The target is a bAvd-like domain-containing protein.

Target sequence: MRYEELPVFRDVHELTLKICDMTQNFRRDYKYTLGEDMRRDCLKMMRGIYKVNRARDKALYFDEFLDDFELLKMEVRICGDLKLLSVSQQGSIIEMMDKIGKQIRGWRKSSLLARVSSVTADESEQ

Starting binder sequence: SEILRRAAEALAAAKSDSERFNIWYQAVGQIPAKYSSNSGDSGSKRLEELKILLYRLLAAIKAN

Modelled complex:
């Protein structure tokens, strides 16, 4: 399956567009530091999905994605406390991130089960 | 760690939320991102340091 067709990729892409829109208007103190890093972290997550989809052994790429994702969550928390996002904007972003987290954890579980099933089938066909 | 100790001292002296954010931002920049994503156990330890720095930043903002 092409990585662009994955539901989790579409959701990370939508999150990226929303982050880009909101960070454009950050106060100067944060626009080119926090704002740029948030956009960079979003792009790293999108590239991370490409890597997971392409890889035969996906475990390290799932770990890399989740590390980038945790950093983005920290940055969004900071935005809220610095009042760079409205309550509504922050709530919407948190909801999108929760959905992405569930999708990644589900994909990791499904990927692991598929590898175990493949190994088991090979052993039983002796 | 020395990064965490210096950040805590600087946060205690900071006079504005912009200063507090910059202390956090510089401290995070001293922790290599590629090590946190590539190293397994050391990646987990780096993420834990990032969380400690975040918690201290948020507490400092709330206290002021």
């Amino acid at each position: 399956m092409r990585y662009e067709e994955l539901p989790v990729f579409r959701d990370v892409h939508e999150l990226t567009l929303k982050i880009c829109d909101m960070t454009q208007n950050f106060r100067r103190d944060y626009k080119y530091t926090l704002g740029e890093d948030m956009r960079r972290d979003c792009l790293k997550m999108m590239r991370g999905i490409y890597k997971v989809n392409r890889a035969r052994d996906k475990a390290l790429y799932f770990d890399e994605f989740l590390d980038d994702f945790e950093l983005l969550k920290m940055e969004v928390r900071i935005c809220g406390d610095l009042k760079l996002l409205s309550v509504s904007q922050q709530g919407s972003i948190i909801e999108m991130m929760d959905k992405i987290g569930k999708q990644i954890r589900g994909w990791r579980k499904s990927s692991l089960l598929a590898r175990v099933s493949s190994v088991t089938a090979d052993e039983s066909e002796q | 760690s020395e990064i965490l100790r210096r950040a805590a001292e600087a946060l205690a002296a900071a006079k504005s939320d912009s200063e507090r954010f910059n202390i956090w931002y510089q401290a995070v920049g001293q922790i290599p991102a590629k090590y946190s994503s590539n190293s397994g156990d050391s990646g987990s330890k780096r993420l834990e340091e990032l969380k400690i720095l975040l918690y201290r930043l948020l507490a400092a903002i709330k206290a002021n």

All structures and outcomes here are computed predictions, and none has been checked by experiment.

## Design 1

Q: In the starting binder, the first parent, L50 rests on target M74 and L58 on target R77 and D81, while S37 has no steady partner. What does S37E+L50F+L58P do?

A: It is predicted to impair binding greatly, so the parent stays. No reliable complex emerges. Proline may disrupt the binder's third helix, though its effect is not isolated.

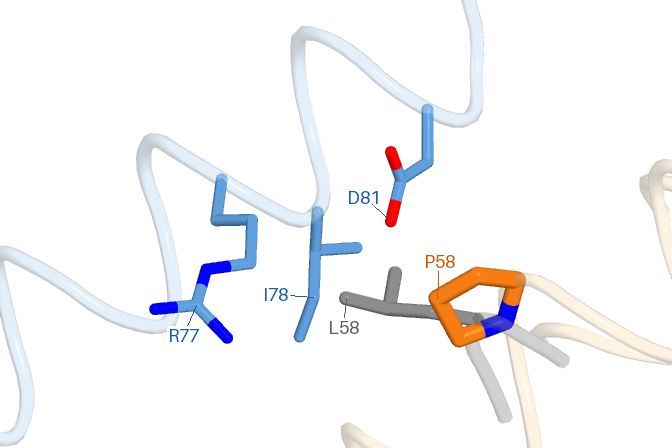
L58P beside target R77, I78 and D81, with the old side chain gray, the new one orange and target residues blue. Here and below, any dashes link polar atoms that lie close in one sampled model; the text goes by what most predictions agree on, which may be fewer bonds.

## Design 2

Q: Binder W24 and L57 both lie against target I78, and S36 sits in a loop without lasting contact. How does W24Y+S36K+L57Y fare?

A: Predicted binding is severely impaired, and the parent is kept. The binder cannot be placed with confidence. One possibility is that tyrosine at 57 is too bulky for the space beside target I78.

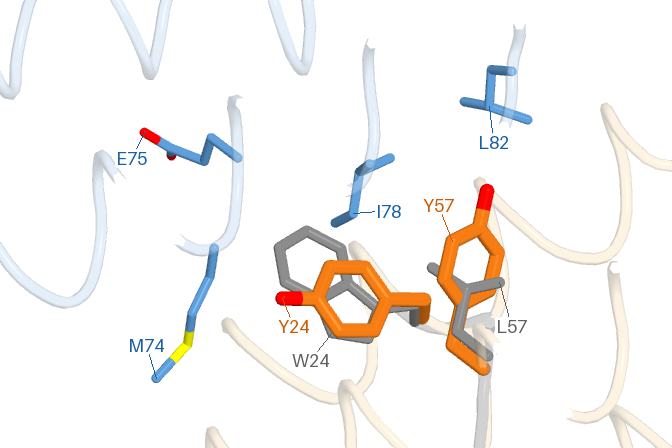
W24Y and L57Y laid onto the parent's pose, with target M74, E75, I78 and L82.

## Design 3

Q: Binder D17 grazes target Y30 and L82, S37 has no regular partner, and L58 meets target R77 and D81. What follows from D17L+S37A+L58D?

A: The set is predicted to impair binding and is dropped. Its pose is uncertain, but aspartate at 58 would put a negative charge near target D81, which may repel it.

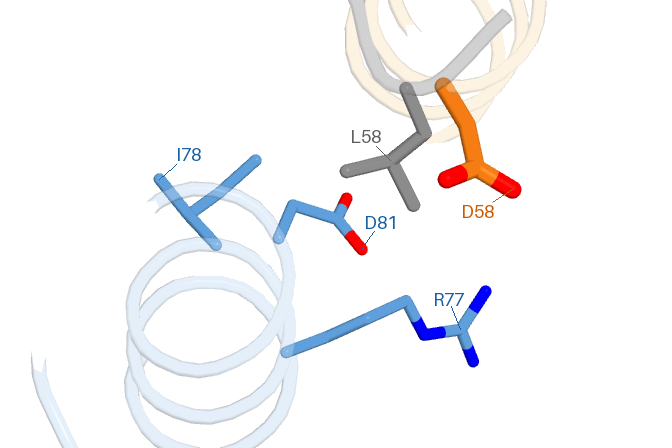
L58D with target R77, I78 and D81.

## Design 4

Q: Binder S18 touches target D29, F21 nestles among target Y30, T33, L34, I78 and L82, and L58 meets target R77 and D81. What about S18I+F21H+L58D?

A: A large impairment of binding is predicted, leaving the parent in place. There is no dependable pose. Polar histidine may suit the largely hydrophobic pocket poorly, and L58D could again contribute.

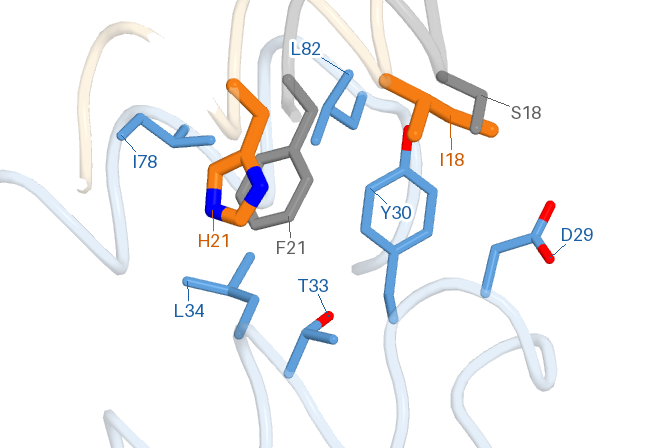
F21H and S18I with target D29, Y30, T33, L34, I78 and L82.

## Design 5

Q: Binder D17 brushes target Y30 and L82, S18 contacts target D29, and L57 leans on target I78. What is the effect of D17F+S18N+L57V?

A: These replacements are predicted to impair binding sharply and are discarded. With no trustworthy complex, the cause is unclear. Valine is shorter than leucine and less suited to helices, so it may cover target I78 poorly.

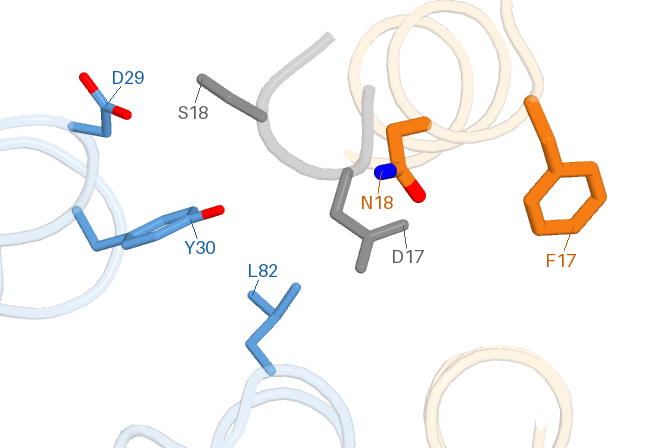
D17F and S18N overlaid on the parent's pose, with target D29, Y30 and L82.

## Design 6

Q: L54, in the binder's third helix, sits against target M74 and I78. What does L54T do alone?

A: It is predicted to improve binding greatly, and this design becomes the parent. T54 touches the same two residues. Elsewhere, binder I61 gains contact with target D81, and binder F21 loses target I78. The smaller side chain may let the helices settle together more comfortably, although the contacts do not fully explain so large a gain.

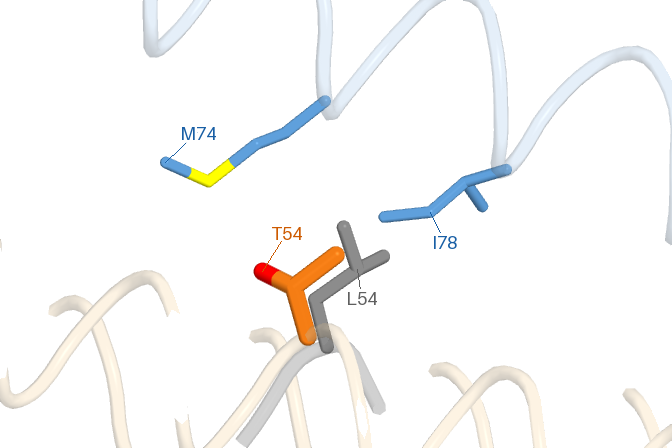
L54T with target M74 and I78.

## Design 7

Q: Binder W24 contacts target I78, G43 just reaches target D67, and L58 now spans target R77, I78 and D81. How does W24L+G43E+L58Y compare?

A: Modelled binding is heavily impaired, so the parent stands. The new contacts cannot be assigned. Glutamate at 43 may be repelled by target D67, while leucine at 24 gives up a broad aromatic surface.

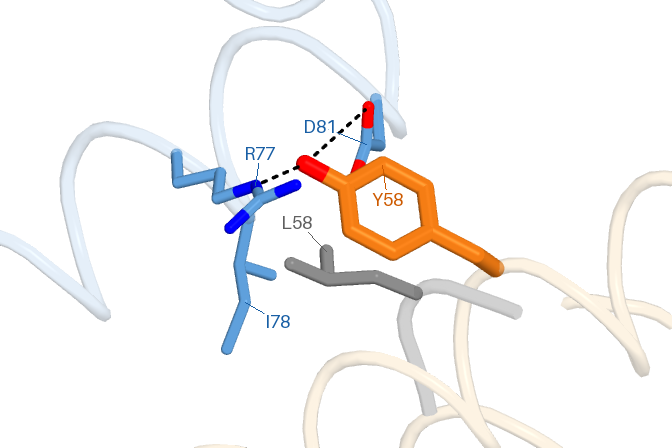
L58Y with target R77, I78 and D81.

## Design 8

Q: Y55, in the binder's third helix, makes no consistent contact with the target. What happens with Y55D?

A: Binding is predicted to stay about the same, and the replacement is not adopted here. D55 forms a salt bridge with target R77. The cost of drawing both charges away from water may offset their attraction.

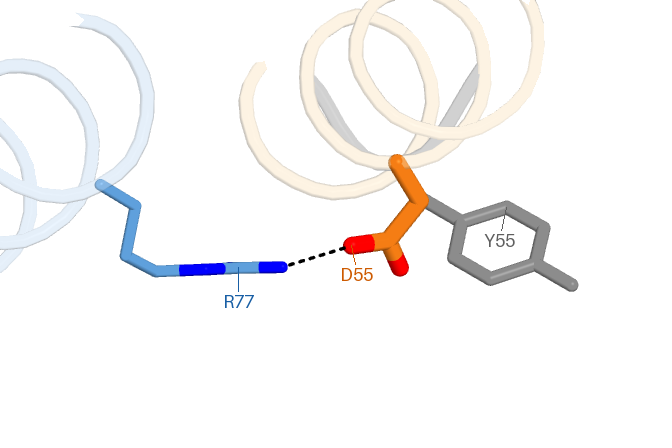
Y55D with target R77.

## Design 9

Q: F21, in the binder's second helix, is surrounded by target Y30, T33, L34 and L82. What comes of adding a hydroxyl through F21Y?

A: It is predicted to impair binding greatly, and the parent remains. Y21 hydrogen-bonds to target D37 and the backbone of target L34, and trades target L82 for I78. The backbone of binder S18 also bonds to target Y30. In this parent, the new bonds may not repay the cost of burying a polar group and shifting the ring.

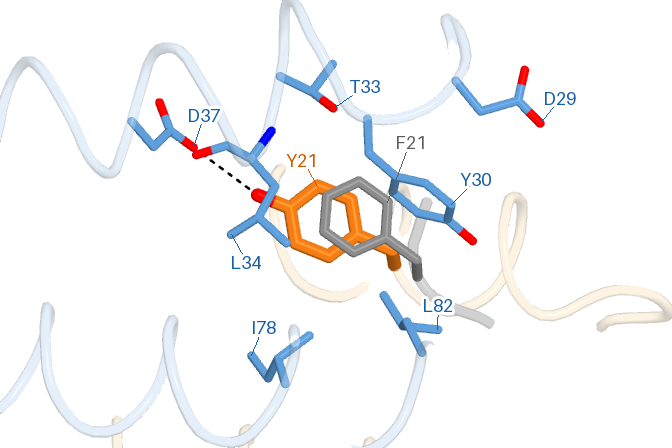
F21Y with target D29, Y30, T33, L34, D37, I78 and L82.

## Design 10

Q: Along the binder's third helix, L47 meets target E70, L58 covers target R77, I78 and D81, and I61 touches target D81 and L82. What does L47F+L58P+I61K do?

A: The prediction is severely impaired binding, so nothing carries forward. No convincing pose is found. As in design 1, proline within the helix is a plausible cause, and lysine may be a poor neighbor for target L82.

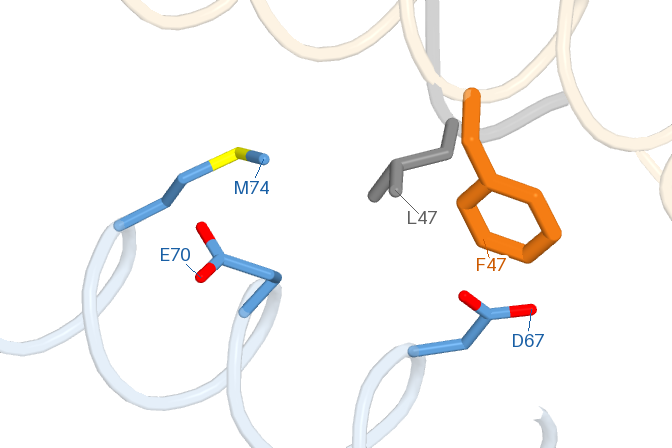
L47F laid onto the parent's pose, with target D67, E70 and M74.

## Design 11

Q: Binder K51 lies on target M74, T54 on target M74 and I78, and L58 on target R77, I78 and D81. How does K51R+T54Y+L58S fare?

A: It is predicted to impair binding and is set aside. R51 keeps target M74 and adds a salt bridge to target E70, Y54 extends to target R77, and S58 exchanges packing for a hydrogen bond to target D81. Renewed bulk at 54 may outweigh these additions, which would fit design 6.

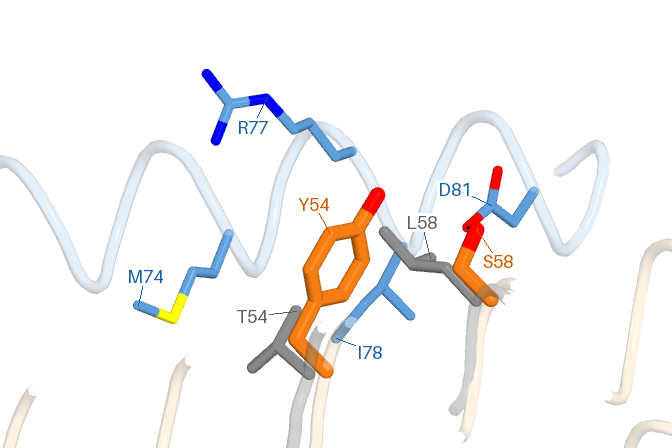
T54Y and L58S with target M74, R77, I78 and D81.

## Design 12

Q: Binder S18 hydrogen-bonds to target D29, F21 sits among target Y30, T33, L34 and L82, and L50 touches target M74. What results from S18Y+F21T+L50I?

A: Binding is expected to be greatly impaired, and the parent is retained. The binder's placement is unresolved. Threonine probably leaves much of the ring's pocket empty, though the other replacements may share responsibility.

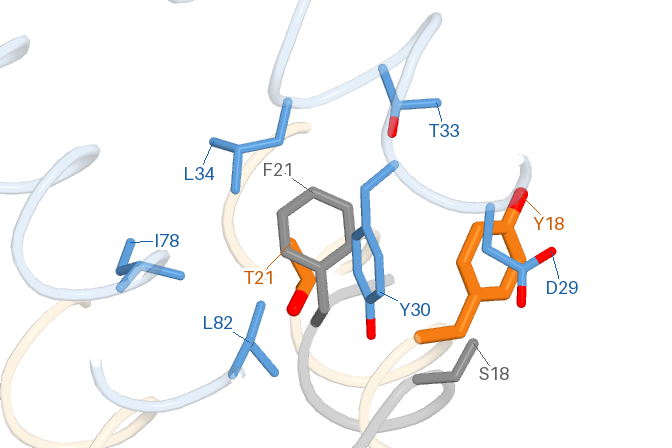
F21T and S18Y with target D29, Y30, T33, L34, I78 and L82.

## Design 13

Q: L57, in the binder's third helix, rests on target I78. What is the effect of L57W?

A: This single replacement is predicted to impair binding severely and is not kept. No reliable pose remains. Tryptophan is also hydrophobic, so its size or shape is the likely problem, as suspected for tyrosine in design 2.

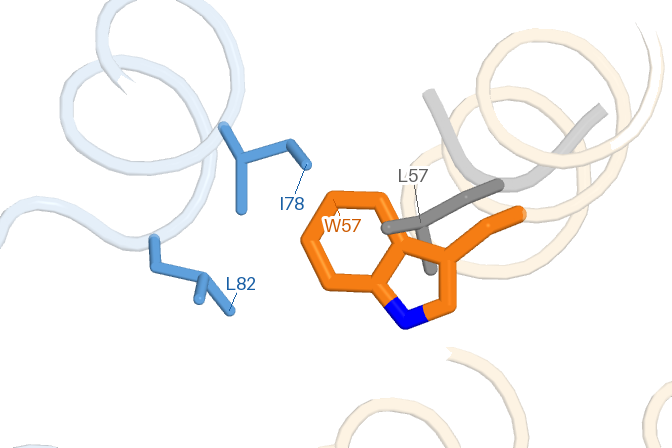
L57W with target I78 and L82.

## Design 14

Q: Binder L50 contacts target M74, L57 contacts target I78, and I61 contacts target D81 and L82. What about L50A+L57V+I61M?

A: Computed binding is strongly impaired, so the parent stays. A50 and M61 keep their partners, but V57 hardly reaches target I78. Binder W24 gains target L34 and E75, and binder L47 gains target D67, while binder D17, S18 and F21 lose their links to target L82, D29 and T33, respectively. Shortening two leucines may loosen the packing and shift the binder.

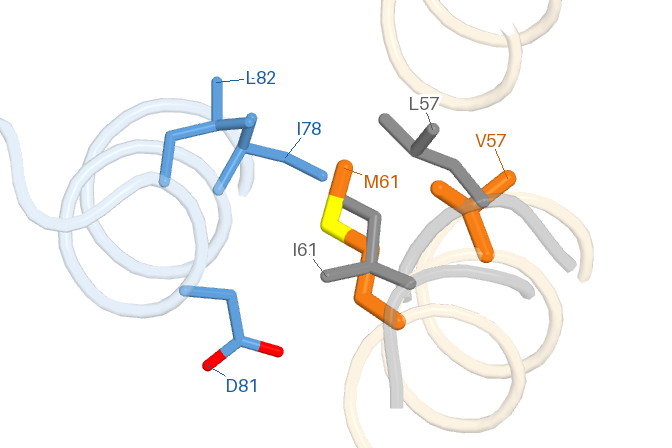
I61M and L57V with target I78, D81 and L82.

## Design 15

Q: Binder S18 hydrogen-bonds to target D29, K34 has no stable partner, and K51 lies along target M74. What does S18K+K34H+K51M do?

A: The combination is predicted to impair binding and is dropped. K18 forms a salt bridge with target D29, H34 remains unengaged, and M51 stays on target M74. These contacts offer no clear explanation.

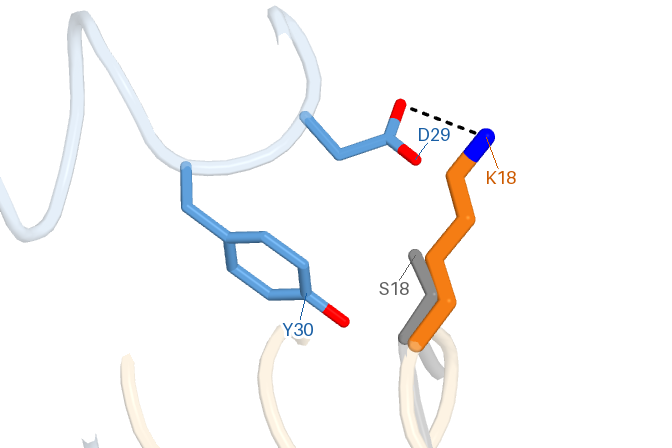
S18K with target D29 and Y30.

## Design 16

Q: Binder F21 sits among target Y30, T33, L34 and L82, Y25 touches target T33 and hydrogen-bonds to target D37, and G43 skims target D67. How does F21Y+Y25R+G43R compare?

A: It is predicted to improve binding and becomes the parent. Y21 touches target T33, L34 and I78 and hydrogen-bonds to target D37. R25 forms a salt bridge with that same aspartate, and R43 bridges to target D63 and D67. Binder S18 loses its hydrogen bond to target D29 but gains a backbone bond to target Y30, and binder T54 loses target I78.

Since F21Y alone is unfavorable, the arginines probably help by matching the acidic surface or by accommodating the tyrosine. Their separate contributions are unknown.

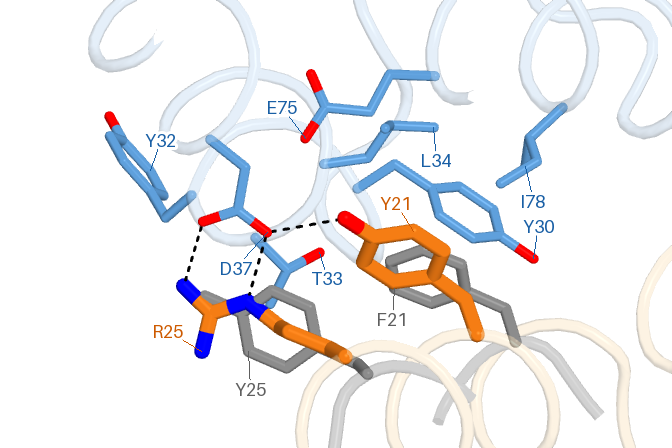
F21Y and Y25R with target Y30, Y32, T33, L34, D37, E75 and I78.

## Design 17

Q: Binder S18 now touches target D29 and Y30, with a backbone hydrogen bond to the latter, while P32 and Y55 lack steady partners. What follows from S18P+P32Q+Y55D?

A: Predicted binding improves, and all three replacements pass into the parent. P18 lies against target D29 and Y30 without the hydrogen bond, Q32 grazes target L71, and D55 forms a salt bridge with target R77. Binder L50 loses target L71.

Proline often suits the beginning of a helix and strains later turns, so gaining one at 18 and removing one at 32 may steady the second helix. Y55D is neutral alone in an earlier parent, and no single replacement can be credited here.

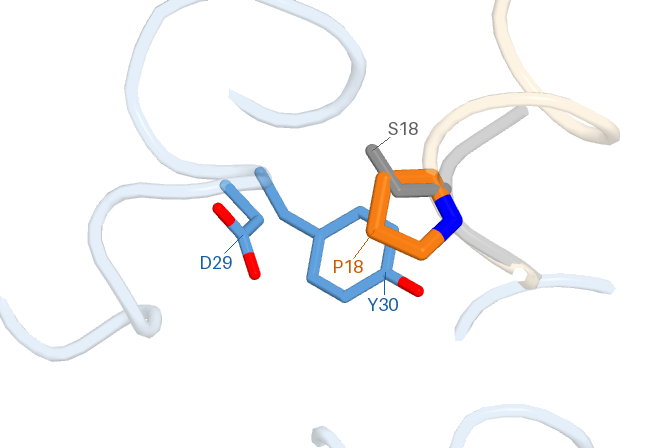
S18P with target D29 and Y30.

## Design 18

Q: Binder W24 covers target L71, E75 and I78, R56 has no lasting contact, and L58 spans target R77, I78 and D81. What does W24Y+R56Q+L58S do?

A: Binding is predicted to be essentially unchanged, so the parent is kept. Y24 retains only target I78, S58 hydrogen-bonds to target R77 and D81, and binder T54 gains target R77. The polar bonds may compensate for lost packing.

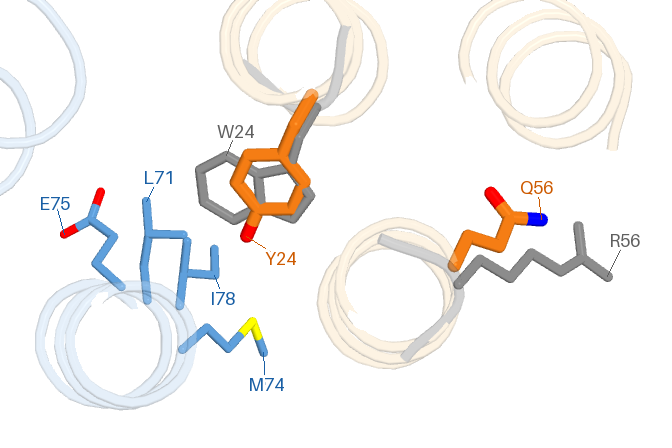
W24Y and R56Q with target L71, M74, E75 and I78.

## What the predictions favor

The best overall is design 17, which carries S18P+F21Y+Y25R+P32Q+G43R+L54T+Y55D and is predicted to improve binding greatly over the start.

Final binder sequence: SEILRRAAEALAAAKSDPERYNIWRQAVGQIQAKYSSNSGDSRSKRLEELKILTDRLLAAIKAN

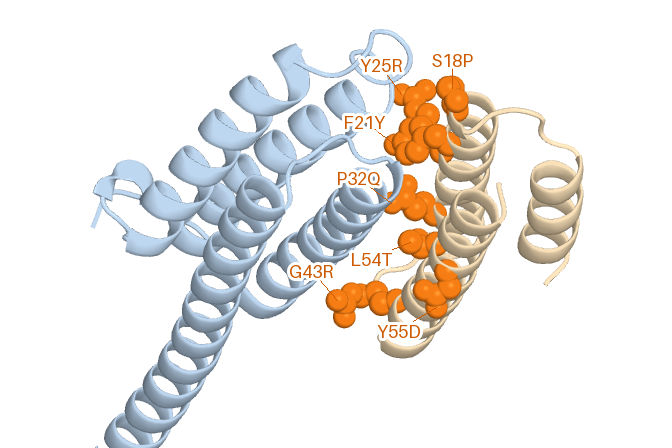
The final complex, with the target pale blue, the binder pale orange and side chains that differ from the start as orange spheres.

The predictions favor closely sized side chains over the target's hydrophobic strip of L71, M74, I78 and L82, which binder W24, L50, T54, L57, L58 and I61 help cover. The clearest evidence comes from single replacements: small threonine is preferred to leucine at 54, and leucine to tryptophan at 57. Binder position 21 appears to need an aromatic ring against target T33 and L34, with tyrosine favored only in the company of R25 and R43.

Around this core, the preferred design matches the target's charges. Binder R25 pairs with target D37, binder R43 with target D63 and D67, and binder R46 with target D67. Binder D55 pairs with target R77, although that bridge alone brings no predicted gain.

The predictions argue against bulk at binder positions 54 and 57. Less directly, since the replacements come in groups, they also disfavor valine at 57, histidine or threonine at 21, and acidic residues at 43 or 58, near target aspartates. Proline is accommodated at 18, where a helix begins, but both designs placing it inside the third helix fare poorly.